Q: What chemical problem does this site on a Paenibacillaceae glycosyltransferase pose?

A: It mixes aromatic and aliphatic side chains with glycine-rich loops and charged groups. A binder has to cover the greasy surfaces while accommodating polar atoms that would otherwise bond to water. The structures and binding effects here are all computed, and none of these binders has been made or tested.

Q: The target sequence is: MRILFTYFVPSGGVETLNRTRCIALRQIGIEGHLLYLHDGAGRQNIRDIPLFITNYDVDIVNILNTYRYDAIVTVCDHLMLQRLRGLGYGGPILYDAQGYGSREAAVGTLHAASFFVRMYGNAVLAQPSSHMLELINGVFPDFPRFFLQNIVDKTLFHYRPAPWLNPTNAPILAWVGRIEPNKNWQLFLELGAALAQRYPLLQLWMFEDPNISEPWQRAAFEATVHTLGLQDRLRLFPNIPHDHMPYYYSAIGDSGGLLVSTSHVEGFGYAVAEAAACRCPVLSTDSDGVRNTIMHNITGKLIPPDLNSGVQEAISLIEDSALRTAIRLQGENYVQENFSAARYASDFHNVLVALGIRPPG

The starting binder, a 72-residue miniprotein, is: MKELEKLIDKLAKNFDEDIKENKKIVKEFLEDNKDEFDPDQVDLILKFIDESSDSDPEVVIQLIQMLLALAV

In silico complex, binder last:
Amino acid sequence: MRILFTYFVPSGGVETLNRTRCIALRQIGIEGHLLYLHDGAGRQNIRDIPLFITNYDVDIVNILNTYRYDAIVTVCDHLMLQRLRGLGYGGPILYDAQGYGSREAAVGTLHAASFFVRMYGNAVLAQPSSHMLELINGVFPDFPRFFLQNIVDKTLFHYRPAPWLNPTNAPILAWVGRIEPNKNWQLFLELGAALAQRYPLLQLWMFEDPNISEPWQRAAFEATVHTLGLQDRLRLFPNIPHDHMPYYYSAIGDSGGLLVSTSHVEGFGYAVAEAAACRCPVLSTDSDGVRNTIMHNITGKLIPPDLNSGVQEAISLIEDSALRTAIRLQGENYVQENFSAARYASDFHNVLVALGIRPPG
Amino acid sequence: MKELEKLIDKLAKNFDEDIKENKKIVKEFLEDNKDEFDPDQVDLILKFIDESSDSDPEVVIQLIQMLLALAV
Repeated sequence: MRILFTYFVPSGGVETLNRTRCIALRQIGIEGHLLYLHDGAGRQNIRDIPLFITNYDVDIVNILNTYRYDAIVTVCDHLMLQRLRGLGYGGPILYDAQGYGSREAAVGTLHAASFFVRMYGNAVLAQPSSHMLELINGVFPDFPRFFLQNIVDKTLFHYRPAPWLNPTNAPILAWVGRIEPNKNWQLFLELGAALAQRYPLLQLWMFEDPNISEPWQRAAFEATVHTLGLQDRLRLFPNIPHDHMPYYYSAIGDSGGLLVSTSHVEGFGYAVAEAAACRCPVLSTDSDGVRNTIMHNITGKLIPPDLNSGVQEAISLIEDSALRTAIRLQGENYVQENFSAARYASDFHNVLVALGIRPPG
Repeated sequence: MKELEKLIDKLAKNFDEDIKENKKIVKEFLEDNKDEFDPDQVDLILKFIDESSDSDPEVVIQLIQMLLALAV
């Protein structure tokens, strides 16, 4: 059985999802192929998966005729459904509703997509977050729809003790992002400064991509570090390889500290889920997609985006050892059970069965 | 419709290059064609352009996804 996954570019959370689900489905005898309309840096992550990068109709027709896909999954692009039918593909097409940035944007895009999905598609896929579940059920009440969680690779993201990363055994307040407005680095630094008054040995770790920041944001960040007196507490980790991050997350968790997510908006929230999988407790603003992983006081902590709430909940997560232990274990277990490759493969198999597409044994 | 599809393709081709210019191109397109589209969706996209990063390639990917709301 062959399934084609299509999107605009191999980048971001969609690249991670498409790659990881091709690997997961291979375990049940499904050969996944990737079609991206244009190139992107995420191509470097793709190994041993047939990959096509083209936006030419003649190339797409040749691919469709060569491989005879049993189904096609089209991420977000409802115009691609019409295009695939126009190019002669007669098999099942599934529309995968991924990451629209905000609830308001998702409403608009899904309403626009509804006509095309009903006319040219056979089902909708989405994540089972509470607002997406309500929205998909509202837009598609009489149409096949299925809810699947994304995959966090537990062969990579699991607890890996790394005491050499924190030899002084200092408590660590950590952050992953870019120095840009949506990531809200200002709130993180303010939290760090406030918590440093209570924890004299507190260290701040920021994992960042310095190549993707605005010069005025970088300057404001540096000035804020100085103004808050954080120069001797702050350590920047530029461009840490993704497969090294589990050691850092584990060390943060073992330090007695936590990861803080301060973003205004997140899609799935891969960094939050990956940290939780490594027993790193997470305190997060309610940036939408983080709710896939964070249930308040069960798998992590949710806060409004204000300093006082952040400080109070961080102190609770640092000092309440029973709650901290429960969150670390429940967070790890939740991600391992709900974002596993095996769970995804099983759920996708059930989608194929429900649509009358015979999956291999 | 055809001009919207061309815009989306151009953005996808150059999504990680000159984010500020990509945002400017979308803004100009929306201003030149705003009477052809749902004004609430146009306003949402224009607000996003004004508030978003000039250096993050994910901004362009998100713009593509928001522009699809105009493809009716």

How are the mutants judged?

A: Each is built on the best design so far, the incumbent, and compared with it.

Q: Binder Leu68, in helix 4, rests against the target's Phe8, His78 and Leu79. What's the likely effect of Leu68Gln?

A: Likely a large loss in binding. The mutant has no reliable docked arrangement, so its contacts cannot be read. An amide may be a poor substitute for leucine on this largely nonpolar patch, at least in this background.

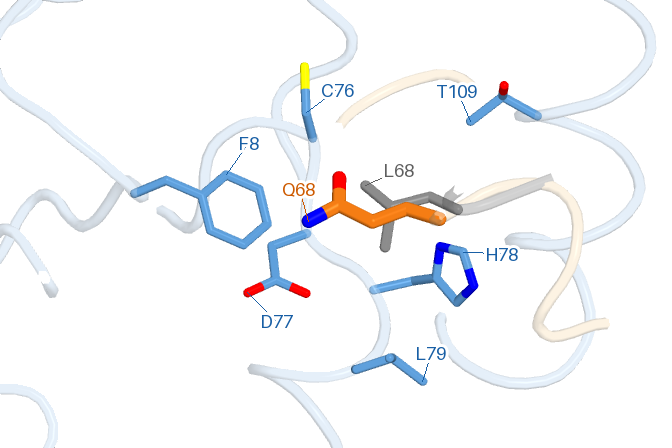
Leu68Gln, overlaid on the earlier pose near target Phe8, His78 and Leu79, with the old side chain gray, the new one orange and target residues blue. The close-ups each come from a single predicted structure, whose polar contacts are dashed; the description keeps to bonds found in a majority of the models.

Q: Binder Glu5, in helix 1, and Ala71, near the C-terminus, both touch target Leu79, and Ala71's backbone hydrogen-bonds to target His78. Is Glu5Phe/Ala71Gly expected to keep, gain or lose binding?

A: It is expected to lose a great deal, and its placement is uncertain. Glycine may loosen the tail, or phenylalanine may crowd Leu79, but the two effects cannot be separated.

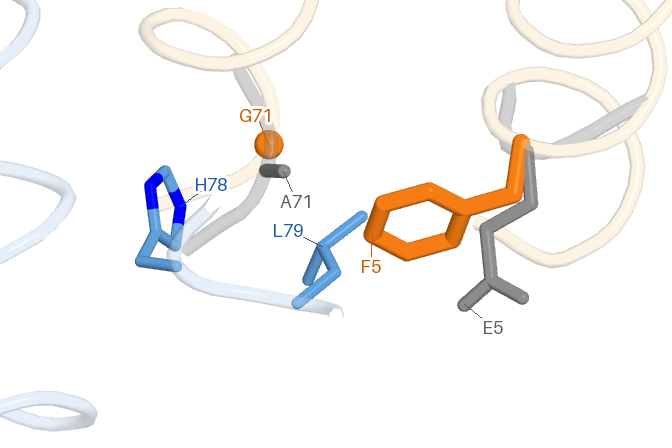
Glu5Phe/Ala71Gly, overlaid on the earlier pose beside target His78 and Leu79.

Q: Binder Ser53, in a loop, only grazes target Glu180 and Glu214. If Ser53Asp were the only difference, would binding remain the same?

A: No, it is predicted to decrease. The aspartate lies against Glu180 and brings its charge close to Glu214, so repulsion is a plausible cause. Binder Gln62 and Met66 also lose their hold on the target.

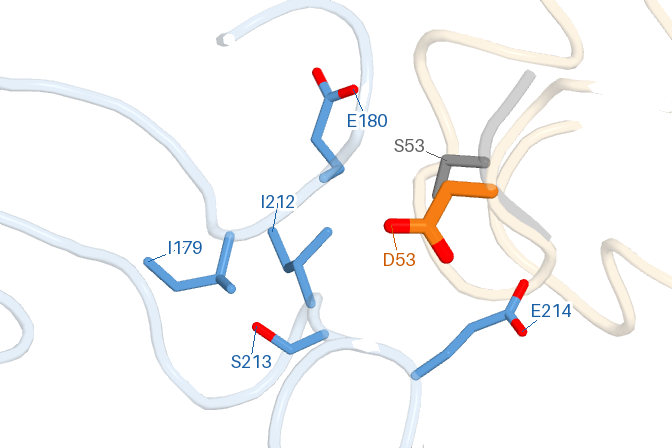
Ser53Asp near target Glu180, Ile212, Ser213 and Glu214.

Q: Binder Ile64 leans on target Phe8, and Ala71 meets target His78 and Leu79. Does Ile64Gly/Ala71Asn gain or lose affinity?

A: It loses much of its predicted affinity, with no dependable binding mode. Glycine removes the side chain covering Phe8 and tends to destabilize helices, though the asparagine could share the blame.

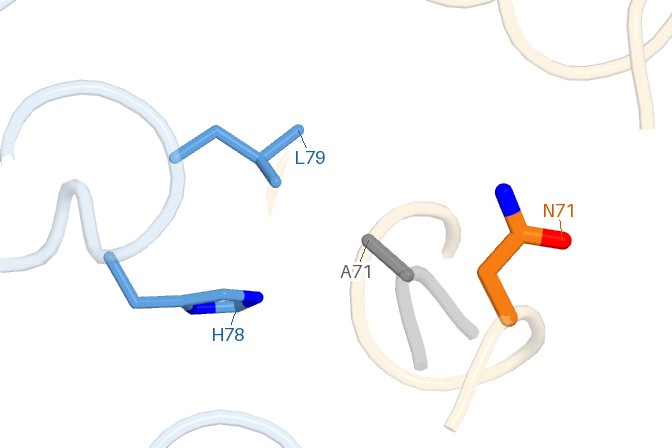
Ala71Asn beside target His78 and Leu79.

Q: Binder Asp9, in helix 1, hydrogen-bonds to target His38 and Asn55. Is the binder improved by Asp9Ser?

A: It appears not; modelled binding worsens sharply. Serine hardly reaches either partner, and binder Glu5, Ile8 and Ala12 lose contacts too, despite some gains on helix 4. The carboxylate probably holds helix 1 in place.

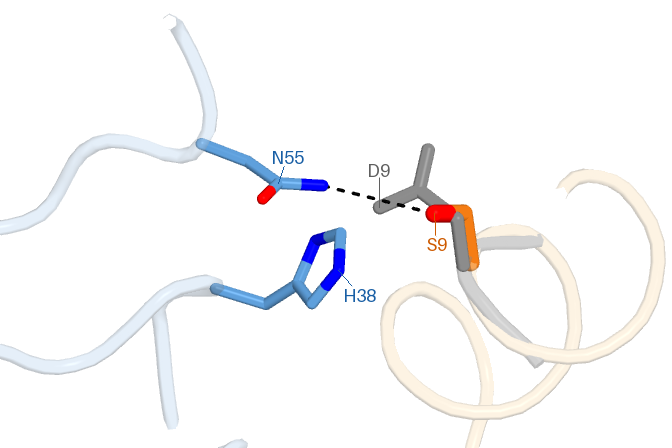
Asp9Ser facing target His38 and Asn55.

Q: Binder Phe15, in a loop, lies against target Val9, Ser11 and Gly40. What's the likely effect of Phe15Tyr?

A: Likely a gain in binding. The ring keeps those contacts, and the new hydroxyl hydrogen-bonds to the backbone of target Ala41. It seems to add a polar bond while preserving the ring's fit. This mutant becomes the incumbent.

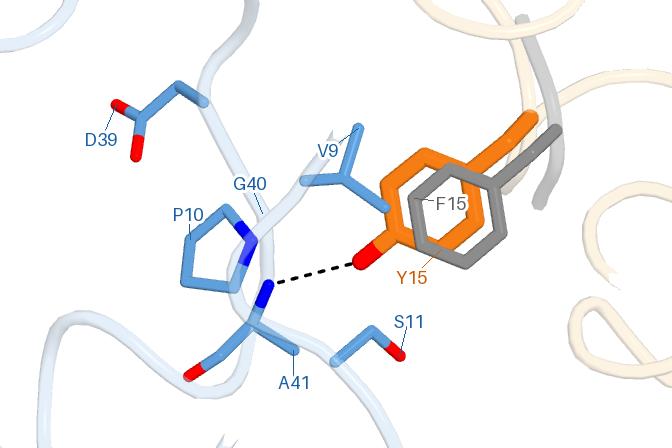
Phe15Tyr among target Val9, Ser11, Gly40 and Ala41.

Q: Binder Gln41, in helix 3, skims target Glu104 and Gly108, while Ala71 sits by target His78 and Leu79. Should Gln41Met/Ala71Ile keep, gain or lose binding?

A: It is predicted to lose heavily. Methionine just brushes target Ala105, while isoleucine keeps the backbone bond and also reaches target Phe116. Binder Ser55 and Glu58 lose hydrogen bonds elsewhere, but the local contacts don't explain the drop.

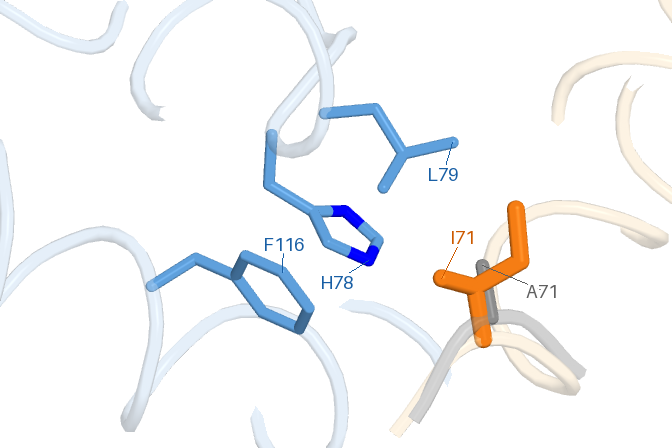
Ala71Ile with target His78, Leu79 and Phe116.

Q: Binder Glu5 touches target Leu79, and Leu68 now sits against target Phe8, Cys76 and His78. With Glu5Lys/Leu68Phe, would binding remain the same?

A: No, the model has it falling steeply. Lysine finds no lasting partner. Phenylalanine contacts target Phe8, Asp77, His78 and Leu79, but binder Ile8 comes away from Phe8. The larger ring may displace helix 1, or the charge reversal may be responsible.

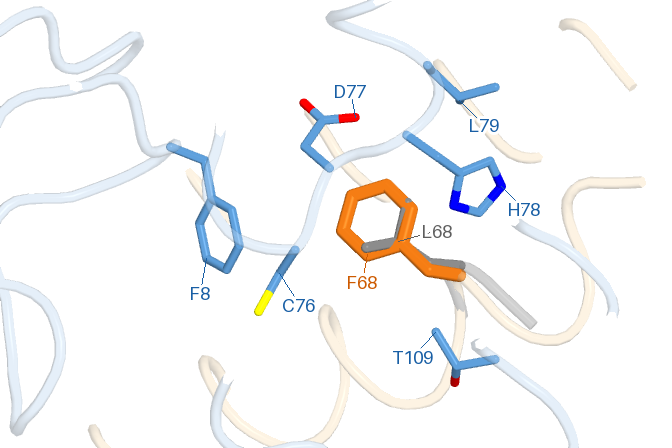
Leu68Phe among target Phe8, Asp77, His78 and Leu79.

Q: Take that same leucine, against target Phe8, Cys76 and His78, with Tyr15 now in the binder. Does Leu68Gln gain or lose affinity?

A: It loses predicted affinity. Glutamine hydrogen-bonds to target Asp77 and the backbone of His78, but binder Glu5 and Ile8 lose their contacts. The new bonds may not repay the lost packing and the cost of stripping water from an amide.

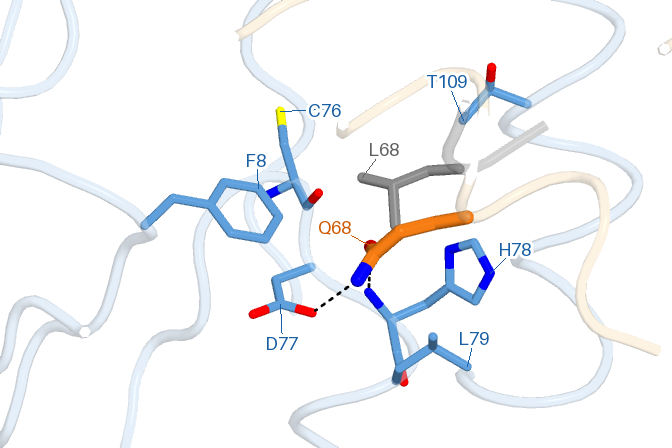
Leu68Gln near target Phe8, Asp77, His78 and Leu79.

Q: Binder Gln62, in helix 4, hydrogen-bonds to the backbone of target Tyr100. Is the binder improved by Gln62Glu?

A: It appears not; predicted binding hardly changes. Glutamate loses the bond and only skirts target Tyr100, Gly101 and Ser102, suggesting that the bond contributes little. Gln62 stays.

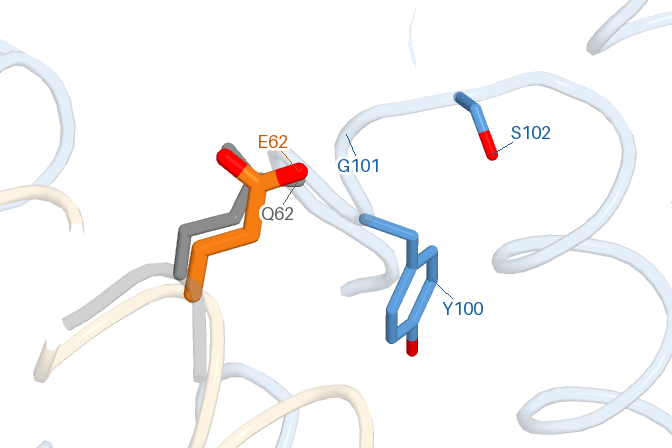
Gln62Glu beside target Tyr100, Gly101 and Ser102.

Q: Binder Ile64 rests on target Phe8. What's the likely effect of Ile64His?

A: Likely a large loss, and the mutant cannot be placed with confidence. Histidine is flatter and more polar than isoleucine. Together with the earlier glycine mutant, this suggests a need for nonpolar bulk against Phe8.

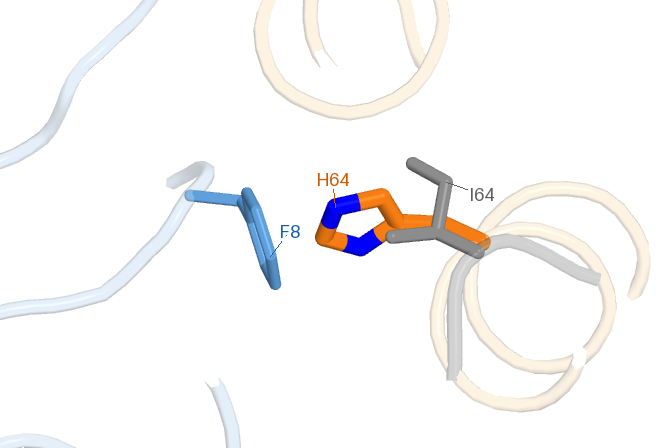
Ile64His, overlaid on the earlier pose next to target Phe8.

Q: Binder Tyr15 covers target Val9, Ser11 and Gly40 and bonds to Ala41. Binder Asp54 makes a backbone hydrogen bond to target Glu214, close to its like charge. Is Tyr15Val/Asp54Tyr expected to keep, gain or lose binding?

A: It is expected to lose substantially. Valine reaches only Val9. Tyr54 lies against Glu214 without the backbone bond, and binder Ser53 and Ser55 lose their bonds to that glutamate too. Either mutation could account for the loss.

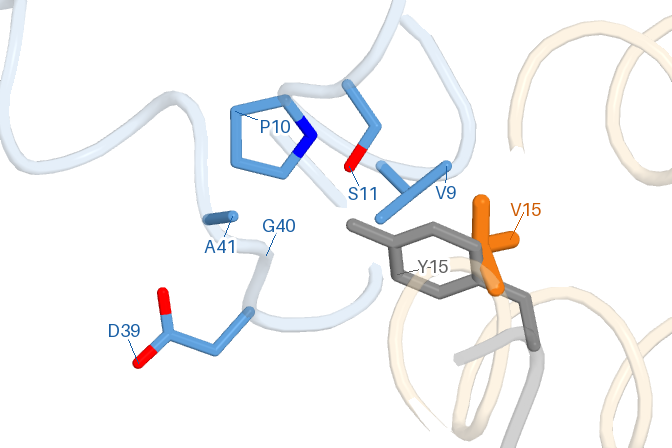
Tyr15Val facing target Val9, Ser11, Gly40 and Ala41.

Q: Binder Phe48, in helix 3, has no persistent target contact. Binder Gln65, in helix 4, hydrogen-bonds to target Tyr7 and the Gly99 backbone, and through its own backbone to Thr109. With Phe48Tyr/Gln65Ile, would binding remain the same?

A: No, it is predicted to increase. Tyr48 also stays off the target. Ile65 gives up the side-chain bonds, keeps the one to Thr109, and nestles against target Cys76 and Tyr100. Nonpolar packing may suit this recess, although an indirect contribution from Tyr48 cannot be excluded. Both mutations enter the incumbent.

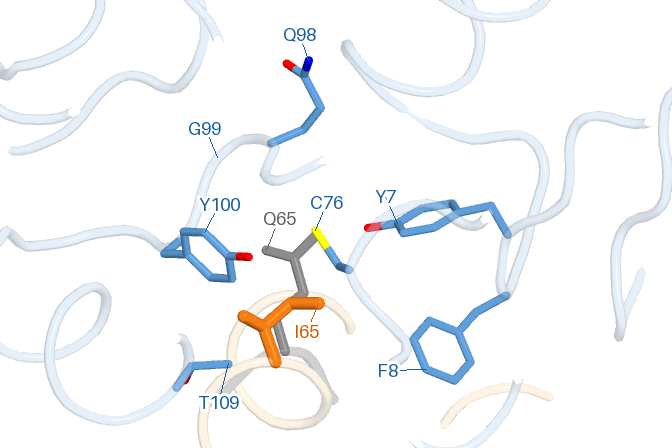
Gln65Ile among target Tyr7, Cys76, Gly99, Tyr100 and Thr109.

Q: Binder Ala69, in helix 4, sits against target Gly108 and Thr109. Does Ala69His gain or lose affinity?

A: It loses a lot of predicted affinity. Histidine adds hydrogen bonds to Thr109, yet binder Ile8, Leu44 and Ser55 all lose contacts. Alanine lets helices approach closely, and the ring probably wedges them apart.

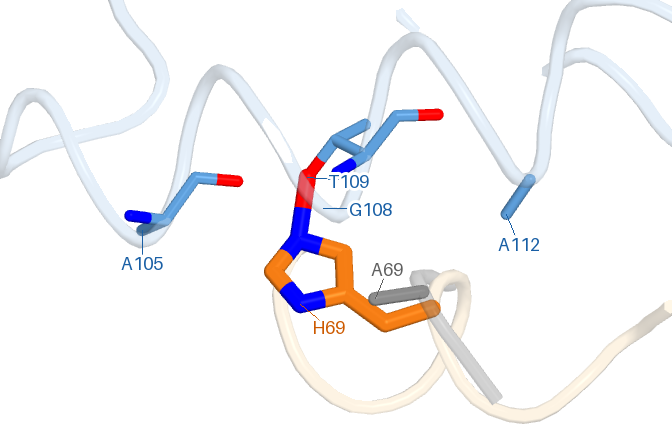
Ala69His against target Ala105, Gly108, Thr109 and Ala112.

Q: Binder Ile65 contacts target Cys76 and Tyr100, with a backbone bond to Thr109. Is the binder improved by Ile65Tyr?

A: It appears not; computed binding is about the same. Tyrosine keeps those contacts and both touches and hydrogen-bonds to target Tyr7, while binder Ile8 and Ile61 lose packing. The recess seems to accept a ring, with gains and losses cancelling. Ile65 stays.

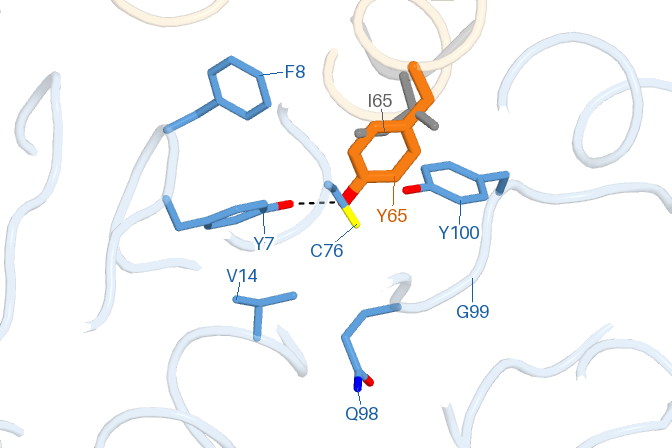
Ile65Tyr with target Tyr7, Cys76 and Tyr100.

Q: Binder Ile19, in helix 2, has no regular target contact. Leu68 lies on target Phe8, His78 and Leu79, with a backbone bond to His78. What's the likely effect of Ile19Thr/Leu68Gln?

A: Likely no real change, so the incumbent stands. Thr19 remains off the interface, while Gln68 keeps the leucine's contacts and adds hydrogen bonds to target Asp77 and His78. Glutamine's earlier cost evidently depends on context. The changes at binder positions 48 and 65, or Thr19 itself, may offset it.

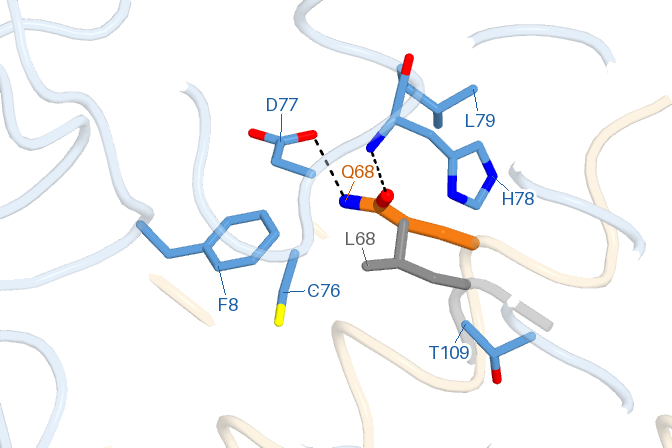
Leu68Gln surrounded by target Phe8, Asp77, His78 and Leu79.

Q: Binder Tyr15 spans target Val9, Ser11 and Gly40 and bonds to Ala41, while binder Met66, in helix 4, touches target Ala105. Should Tyr15Ile/Met66Leu keep, gain or lose binding?

A: It is predicted to lose badly. Leucine still meets Ala105, but isoleucine, like valine before it, reaches only Val9. That points to the missing ring and hydroxyl, though neither replacement of Tyr15 appears alone.

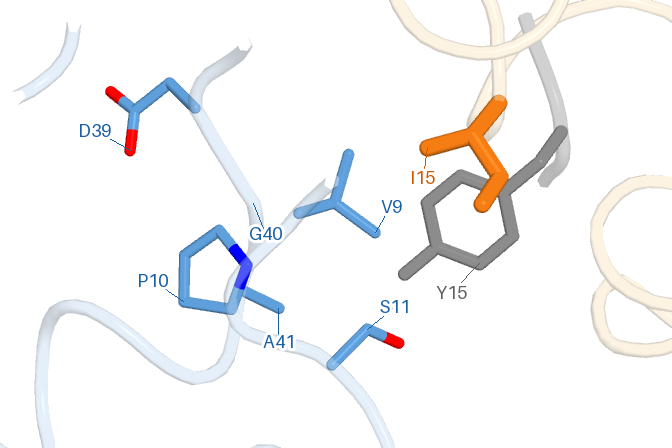
Tyr15Ile near target Val9, Ser11, Gly40 and Ala41.

Q: Which design comes out best overall?

A: The one carrying Phe15Tyr/Phe48Tyr/Gln65Ile. It is predicted to bind far better than the start, and its interface is modelled with confidence. Its sequence is: MKELEKLIDKLAKNYDEDIKENKKIVKEFLEDNKDEFDPDQVDLILKYIDESSDSDPEVVIQLIIMLLALAV

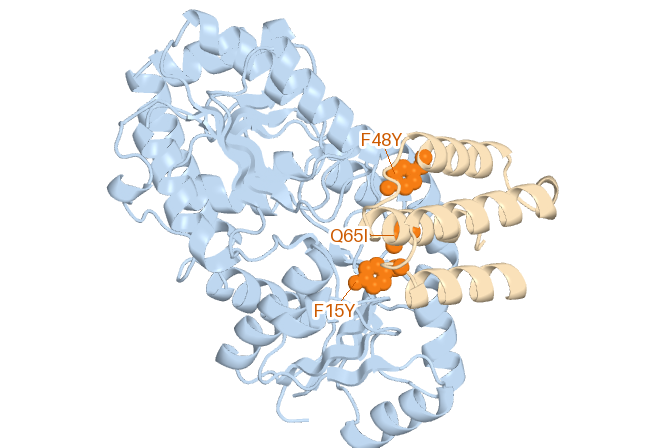
The final complex, with the target pale blue, the binder pale orange and the side chains that differ from the start as orange spheres.

Q: What does this target want from a binder?

A: The predictions favor a largely nonpolar face on binder helix 4: Ile64 on target Phe8, isoleucine or tyrosine at 65 against target Cys76 and Tyr100, and a small Ala69 against target Gly108 and Thr109. Leucine is the most dependable choice at binder position 68, by target Phe8, His78 and Leu79, with glutamine tolerated in only one setting.

Around that face, they favor binder Asp9 bonding to target His38 and Asn55, and Tyr15, whose ring covers target Val9, Ser11 and Gly40 while its hydroxyl reaches the Ala41 backbone. Binder position 62 accepts glutamine or glutamate.

They disfavor added negative charge at binder position 53, near target Glu180 and Glu214, a shorter side chain at 9, and histidine at 64 or 69. Branched aliphatic residues at 15 and replacements of binder Glu5 or Ala71 also look risky, though the evidence comes only from paired mutations. An extra hydrogen bond appears most useful when the surrounding packing survives.